# Designing a minibinder against a putative pre-16S rRNA nuclease

The binder covered a patch on a putative pre-16S rRNA nuclease from Alphaproteobacteria, where two helices lie beside lysine-rich loops. This surface mixes positively charged and polar side chains with phenylalanine and leucine. All structures, and all gains, losses and ties described here, were computed rather than measured.

Target sequence: MDATNPAELAQFADALQGSGRLLGIDLGTKTIGLAISDENWAISSPVRTIKRTKFTPDVQAMLEFATAERVSGIVIGLPLNMDGSEGPRAQSSRAFARNLSRLTELPIQLWDESLSTSEALEGVSAKKAAQMKADGKLDALAASLILQGCCDAMRALPPR

Starting binder, 93 residues: MTKEELAKKLAELLRVMGLDEWAEAVAKEPSDDYINIQGYIEIRLDKGETVTKEDIVDEILESNGITDPEERARARERLLNDPAAALKEIYSR

The binder's third helix supplied most of the initial contacts, assisted by its fourth helix and N-terminus. Each mutant was made from the running best and compared with it.

## 1. K9E

Lys9, in the binder's first helix, only grazed the target's Lys54. With glutamate there, predicted affinity was higher, and the mutant became the running best. Glu9 formed a salt bridge with Lys54, although the binder's Ile35 lost its packing against the target's Arg52. Removing a positive charge near another lysine probably helped, possibly along with the new ion pair.

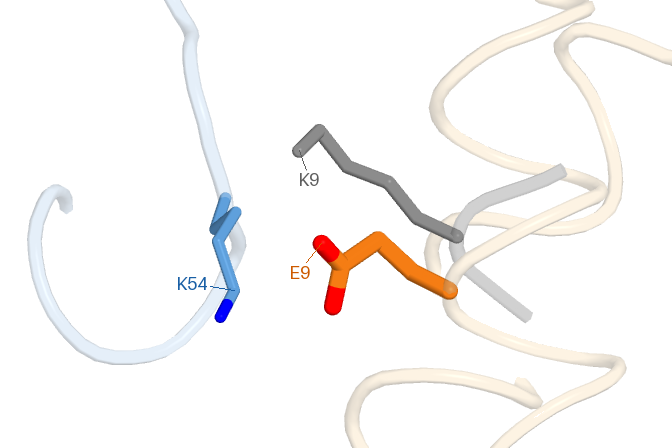
K9E beside the target's Lys54, with the old side chain gray, the new one orange and target residues blue. The close-ups each come from a single predicted structure, whose polar contacts are dashed; the text counts only contacts that most of the models share.

## 2. D46N + S63E

Asp46, in the binder's third helix, had no stable target contact, while Ser63, in the fourth, hydrogen-bonded to the target's Arg98. The mutant outperformed the running best in silico, and both replacements were kept. Asn46 made no lasting contact either, and Glu63 merely brushed the target's Gln91, Ser92, Ala95 and Arg98. Elsewhere, the binder's Glu9 and Ile35 gained packing against the target's Lys54 and Arg52, respectively. These contacts offered no clear explanation, and neither replacement could be credited alone.

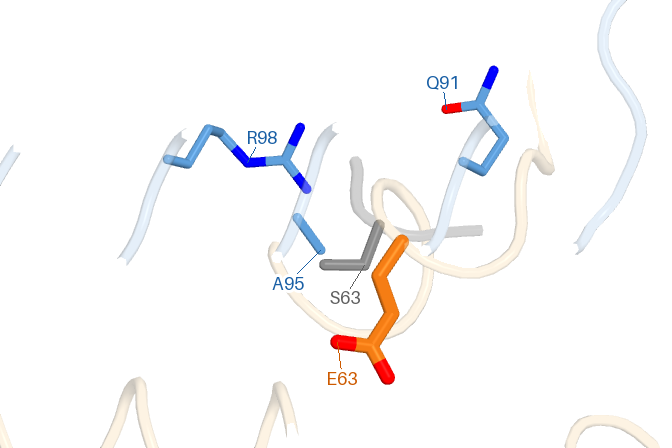
S63E with the target's Gln91, Ala95 and Arg98.

## 3. I43Y

Ile43, in the binder's third helix, rested against the target's Phe55, Asn99, Arg102 and Leu103. The tyrosine mutant was predicted to bind far more weakly and was dropped. It could not be placed on the target with confidence, so its contacts were unknown. A long, rigid ring with a polar tip may not have fitted the space that isoleucine filled.

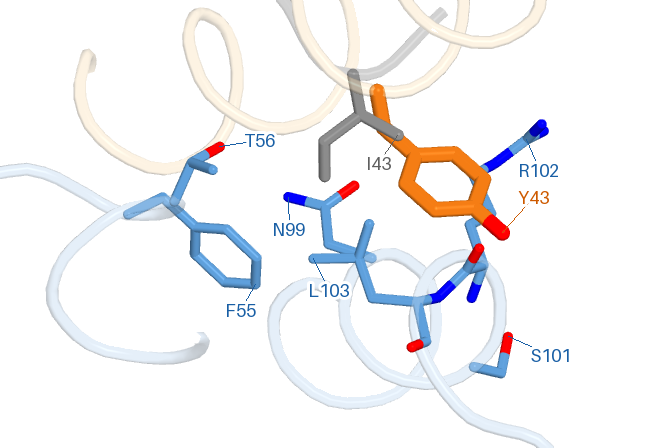
I43Y overlaid on the earlier design's pose, with the target's Phe55, Thr56, Asn99, Ser101, Arg102 and Leu103.

## 4. Y40F

The binder's Tyr40, a turn earlier in that helix, lightly touched the target's Asn99 and Arg102. Predicted affinity was essentially unchanged, so tyrosine stayed. Phe40 just reached Asn99, and the binder's Gln38 gained contact with the target's Lys54. The tyrosine hydroxyl apparently contributed little.

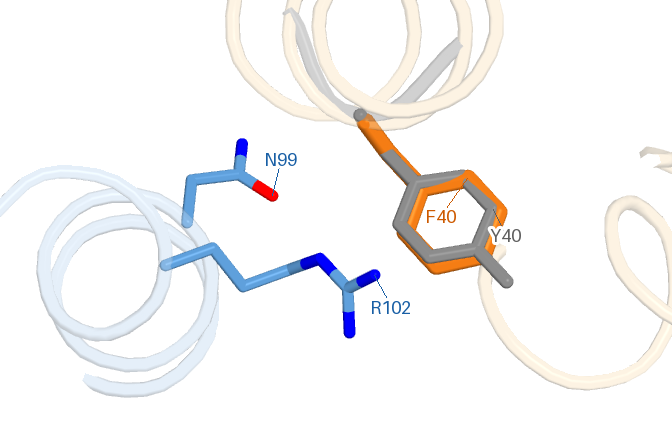
Y40F near the target's Asn99 and Arg102.

## 5. I35Y

Ile35, early in the binder's third helix, lay against the target's Arg52, Lys54 and Phe55. This mutant came out ahead in the prediction and became the running best. Tyr35 kept those neighbors, reached the target's Phe96 and Asp58, and hydrogen-bonded to the latter. The binder's Asn36 also gained packing against Phe96, and its Met1 formed a backbone hydrogen bond with Arg52. Tyrosine probably suited this site because its ring could fill space beside the phenylalanines while its hydroxyl met a carboxylate.

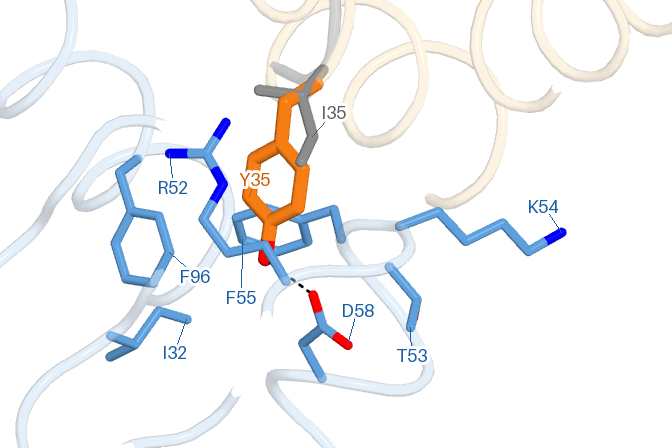
I35Y among the target's Ile32, Arg52, Thr53, Lys54, Phe55, Asp58 and Phe96.

## 6. Y35I + E63H

The binder's Tyr35 touched the target's Arg52, Lys54, Phe55, Asp58 and Phe96, and its Glu63 now leaned on the target's Ala95. Predicted affinity was much lower, and the pair was discarded. His63 still met Ala95, but Ile35 retained only Lys54 and Phe55, giving up the hydrogen bond to Asp58. Other losses included the salt bridge from the binder's Glu42 to Lys54. Undoing mutant 5 probably explained part of the drop, though histidine may have added to it.

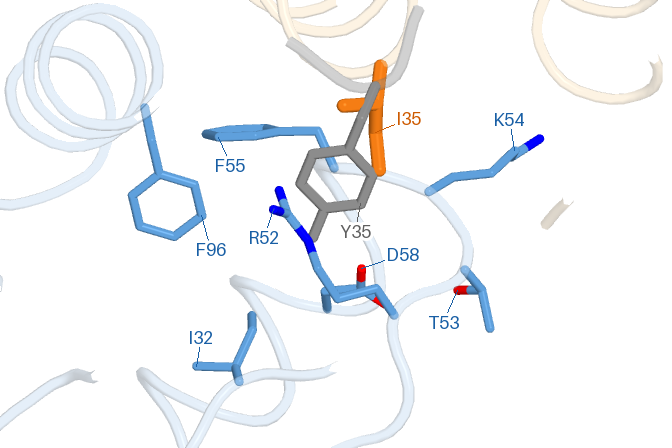
Y35I among the target's Ile32, Arg52, Thr53, Lys54, Phe55, Asp58 and Phe96.

## 7. K47Q

Lys47, late in the binder's third helix, hydrogen-bonded to the backbone of the target's Arg102. The mutant finished level in the prediction and was not adopted. Gln47 made the same bond, suggesting that a neutral donor could serve as well as a charged one.

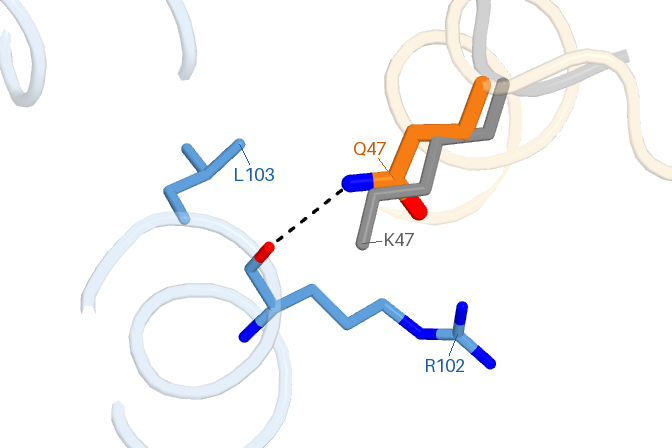
K47Q beside the target's Arg102 and Leu103.

## 8. G39S + E42L

In the middle of the binder's third helix, Gly39 skimmed the target's Phe55 and Asn99. The binder's Glu42 formed a salt bridge with the target's Lys54 and a hydrogen bond with Thr56. The mutant underperformed badly in silico and was rejected. Ser39 pressed against Phe55, Leu42 found no lasting partner, and the binder's Glu9, Asn36 and Arg44 lost packing. Leucine cannot make glutamate's polar bonds, and serine may have crowded a close approach, but their effects could not be separated.

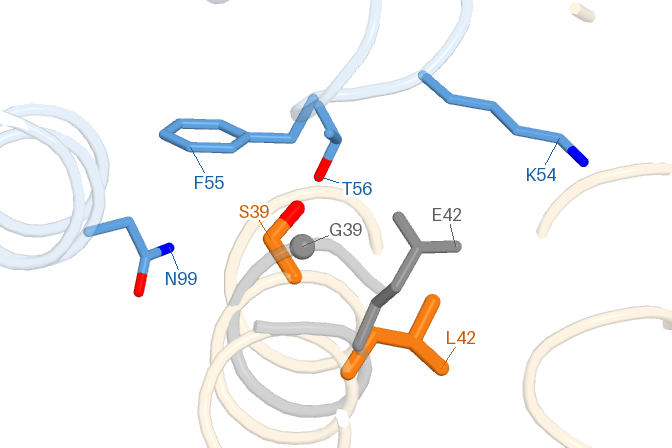
G39S + E42L with the target's Lys54, Phe55, Thr56 and Asn99.

## 9. Y40F

This replacement was repeated with Tyr35 present, while the binder's Tyr40 still grazed the target's Asn99 and Arg102. No appreciable change in affinity was predicted, and the running best stood. Phe40 brushed only Asn99, again suggesting a dispensable hydroxyl. The salt bridge between the binder's Glu42 and the target's Lys54 disappeared without evident cost.

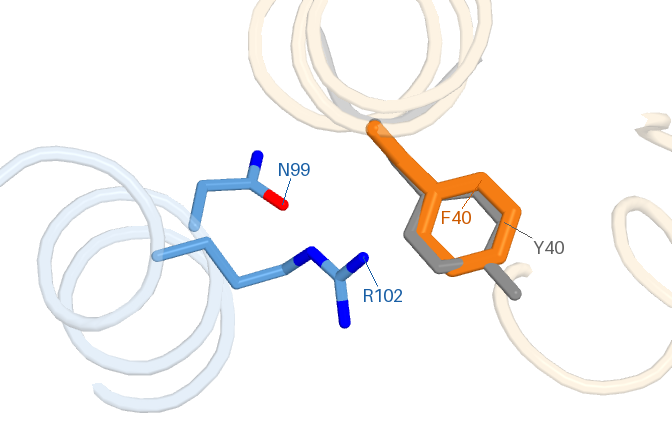
Y40F beside the target's Asn99 and Arg102.

## 10. R44H

Arg44, in the binder's third helix, lay against the target's Arg102, bringing positive charges together. The mutant performed about equally in silico, so arginine remained. His44 scarcely reached Arg102, while the binder's Tyr40 settled against it, and Glu42 again lost its salt bridge. Reduced repulsion may have been offset by these lost interactions.

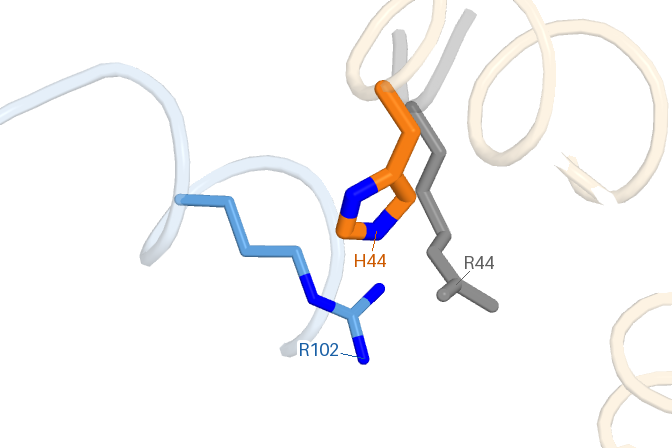
R44H beside the target's Arg102.

## 11. M1Q + G39L

The binder's Met1 touched the target's Thr53 and Lys54 and shared a backbone hydrogen bond with Arg52, while its Gly39 skimmed the target's Phe55 and Asn99. The pair was expected to reduce affinity sharply and was not kept. Gln1 bonded through its backbone to the target's Lys30 instead, and Leu39 contacted Phe55, Val59, Phe96 and Asn99. The binder's Glu9 and Tyr35 lost their hold on Lys54.

Despite its added contacts, leucine may have wedged the helix out of position. Both mutants that enlarged Gly39 came out far behind in the prediction, although each carried another replacement.

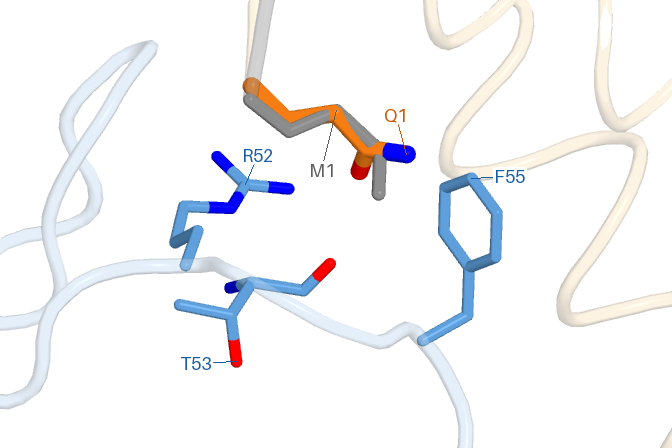
M1Q, with the old binder overlaid on the new pose, near the target's Arg52, Thr53 and Phe55.

## 12. Y35W + K47Q

The binder's Tyr35 lay among the target's Arg52, Lys54, Phe55 and Phe96 and bonded to Asp58, while its Lys47 bonded to the target's Arg102 backbone. Predicted affinity hardly moved, and neither replacement was retained. Gln47 preserved its bond. Trp35 kept tyrosine's contacts, including the hydrogen bond, and also reached the target's Leu27, Ile32 and Val59, but the binder's Asn36 lost a hydrogen bond to the target's Ser92. Since K47Q alone had been neutral, tryptophan appeared to be an equivalent aromatic donor whose extra bulk brought no net gain.

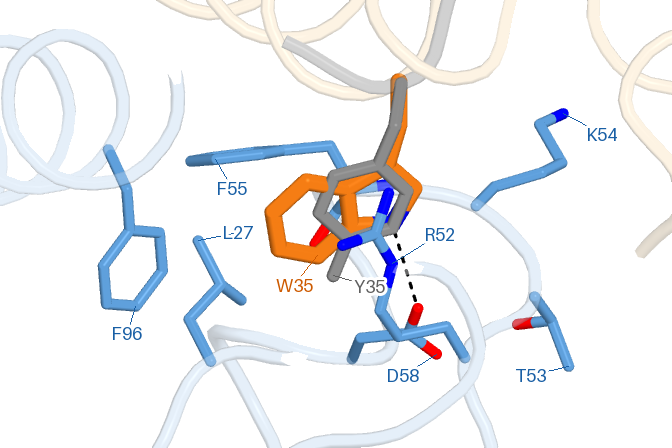
Y35W among the target's Leu27, Arg52, Thr53, Lys54, Phe55, Asp58 and Phe96.

## 13. E9T + D32I

The binder's Glu9 and Asp32, the latter early in its third helix, formed salt bridges with the target's Lys54 and Lys30, respectively. The mutant was predicted to bind about as tightly and was set aside. Both bridges vanished: Thr9 only brushed Lys54, and Ile32 had no stable contact. A new bridge from the binder's Asp33 to the target's Arg52 may have compensated. Alternatively, the benefit of K9E may have come mostly from removing lysine.

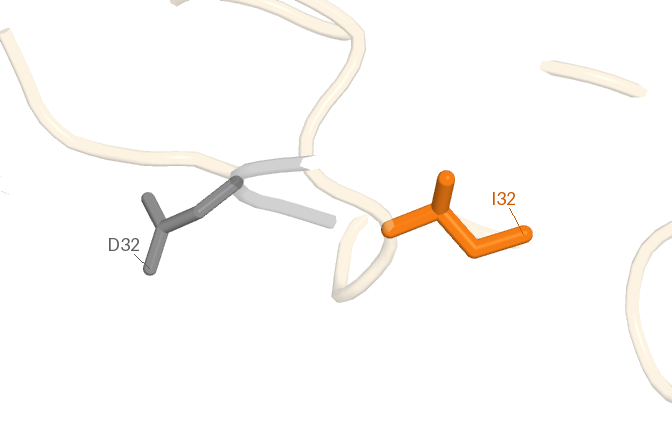
D32I, with the old binder overlaid on the new pose and no target residue close enough to be drawn.

## 14. M1S + K47R

The binder's Met1 contacted the target's Arg52, Thr53 and Lys54, and its Lys47 bonded to the target's Arg102 backbone. The prediction was a tie, leaving the running best in place. Ser1 kept the backbone bond to Arg52 and added a hydrogen bond to Thr53's backbone. Arg47 maintained lysine's bond but brought its charge close to Arg102. Both positions seemed tolerant when their bonds to the target's backbone survived.

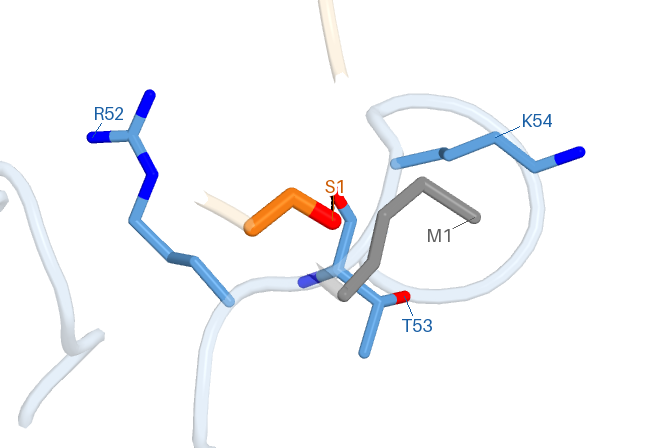
M1S with the target's Arg52, Thr53 and Lys54.

## 15. E62T

Glu62, in the binder's fourth helix, made only glancing contact with the target's Gln91 and Arg98. Threonine left predicted affinity about the same and was not carried forward. It grazed the same residues, suggesting that the negative charge had done little here.

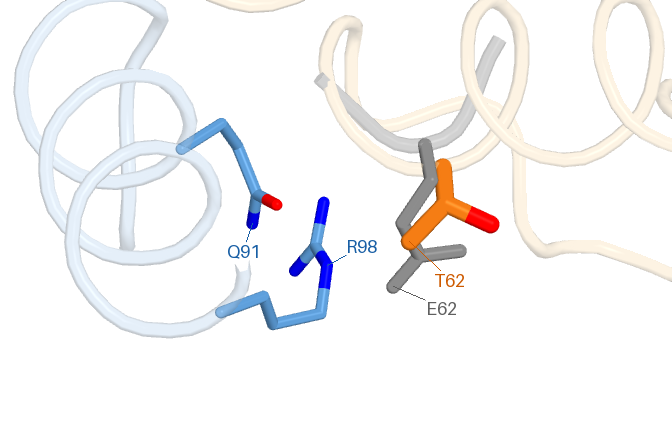
E62T near the target's Gln91 and Arg98.

## 16. N64Q

Asn64, in the same binder helix, just reached the target's Pro88. The mutant came out neither ahead nor behind in the prediction, so asparagine stayed. Gln64 brushed the target's Gln91 instead, and the longer amide apparently found no firm partner.

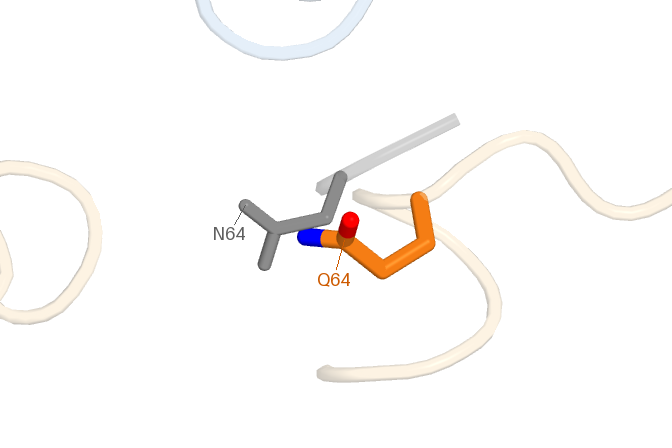
N64Q, with no target residue close enough to be drawn.

## 17. R93V

The binder's C-terminal Arg93 lightly touched the target's Pro88. Little effect on affinity was expected from this replacement, and it was not adopted. Val93 made no persistent contact, consistent with a position at the fringe of the interface.

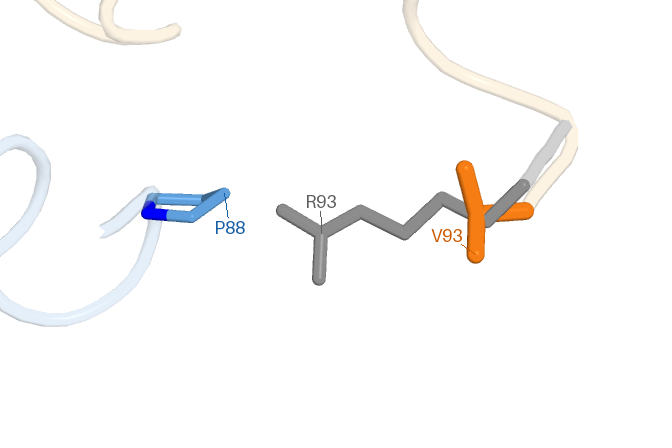
R93V near the target's Pro88.

## 18. E62Q

The binder's Glu62 sat loosely beside the target's Gln91 and Arg98. This mutant matched the running best in silico and did not displace it. Gln62 hydrogen-bonded to Gln91, and the binder's Glu63 gained a backbone bond to the target's Ser92. Such bonds may add little where water can readily substitute for them.

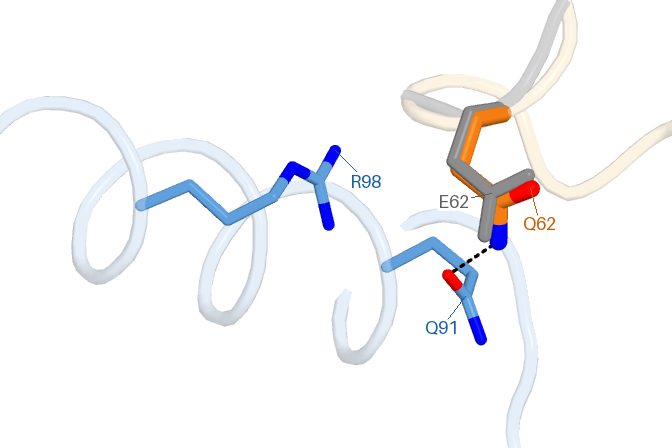
E62Q near the target's Gln91 and Arg98.

## What the predictions favored

The best design overall was mutant 5, carrying K9E + I35Y + D46N + S63E. Its interface was modelled with confidence, and its predicted affinity was much higher than that of the starting binder.

Final sequence: MTKEELAKELAELLRVMGLDEWAEAVAKEPSDDYYNIQGYIEIRLNKGETVTKEDIVDEILEENGITDPEERARARERLLNDPAAALKEIYSR

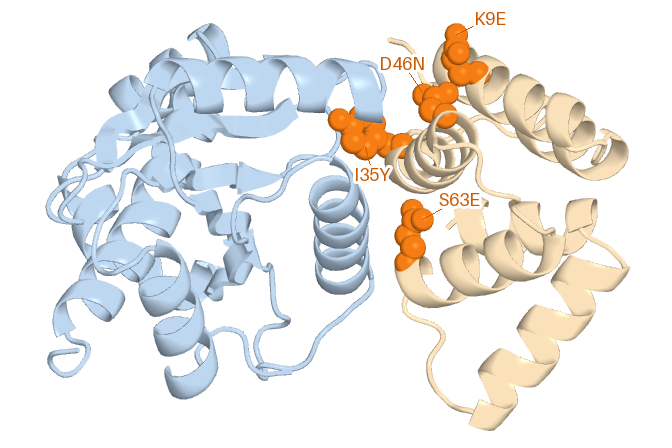
The final complex, with the target pale blue, the binder pale orange and side chains that differ from the start shown as orange spheres.

The predictions favored an interface built on the binder's third helix. Position 35 did best with an aromatic hydrogen-bond donor, tyrosine or tryptophan, that could reach the target's Phe55, Phe96 and Asp58. Position 43 suited a compact hydrophobic isoleucine between the target's Phe55 and Leu103. The binder's Asn36, never replaced, supplied hydrogen bonds to the target's Ser92 and Asn99.

Near the target's Lys54, the predictions favored glutamate over lysine at binder position 9, with threonine tolerated in a paired change. Keeping the binder's Gly39 and Glu42 looked prudent, as did retaining Asn46 and Glu63 together, though none was tested alone. Binder positions 40, 44, 47, 62, 64 and 93 accepted the alternatives tried.

The predictions argued against tyrosine at binder position 43, a positive charge at 9 and, more tentatively, any side chain at 39 or a nonpolar one at 42. Extra contacts alone did not ensure higher predicted affinity.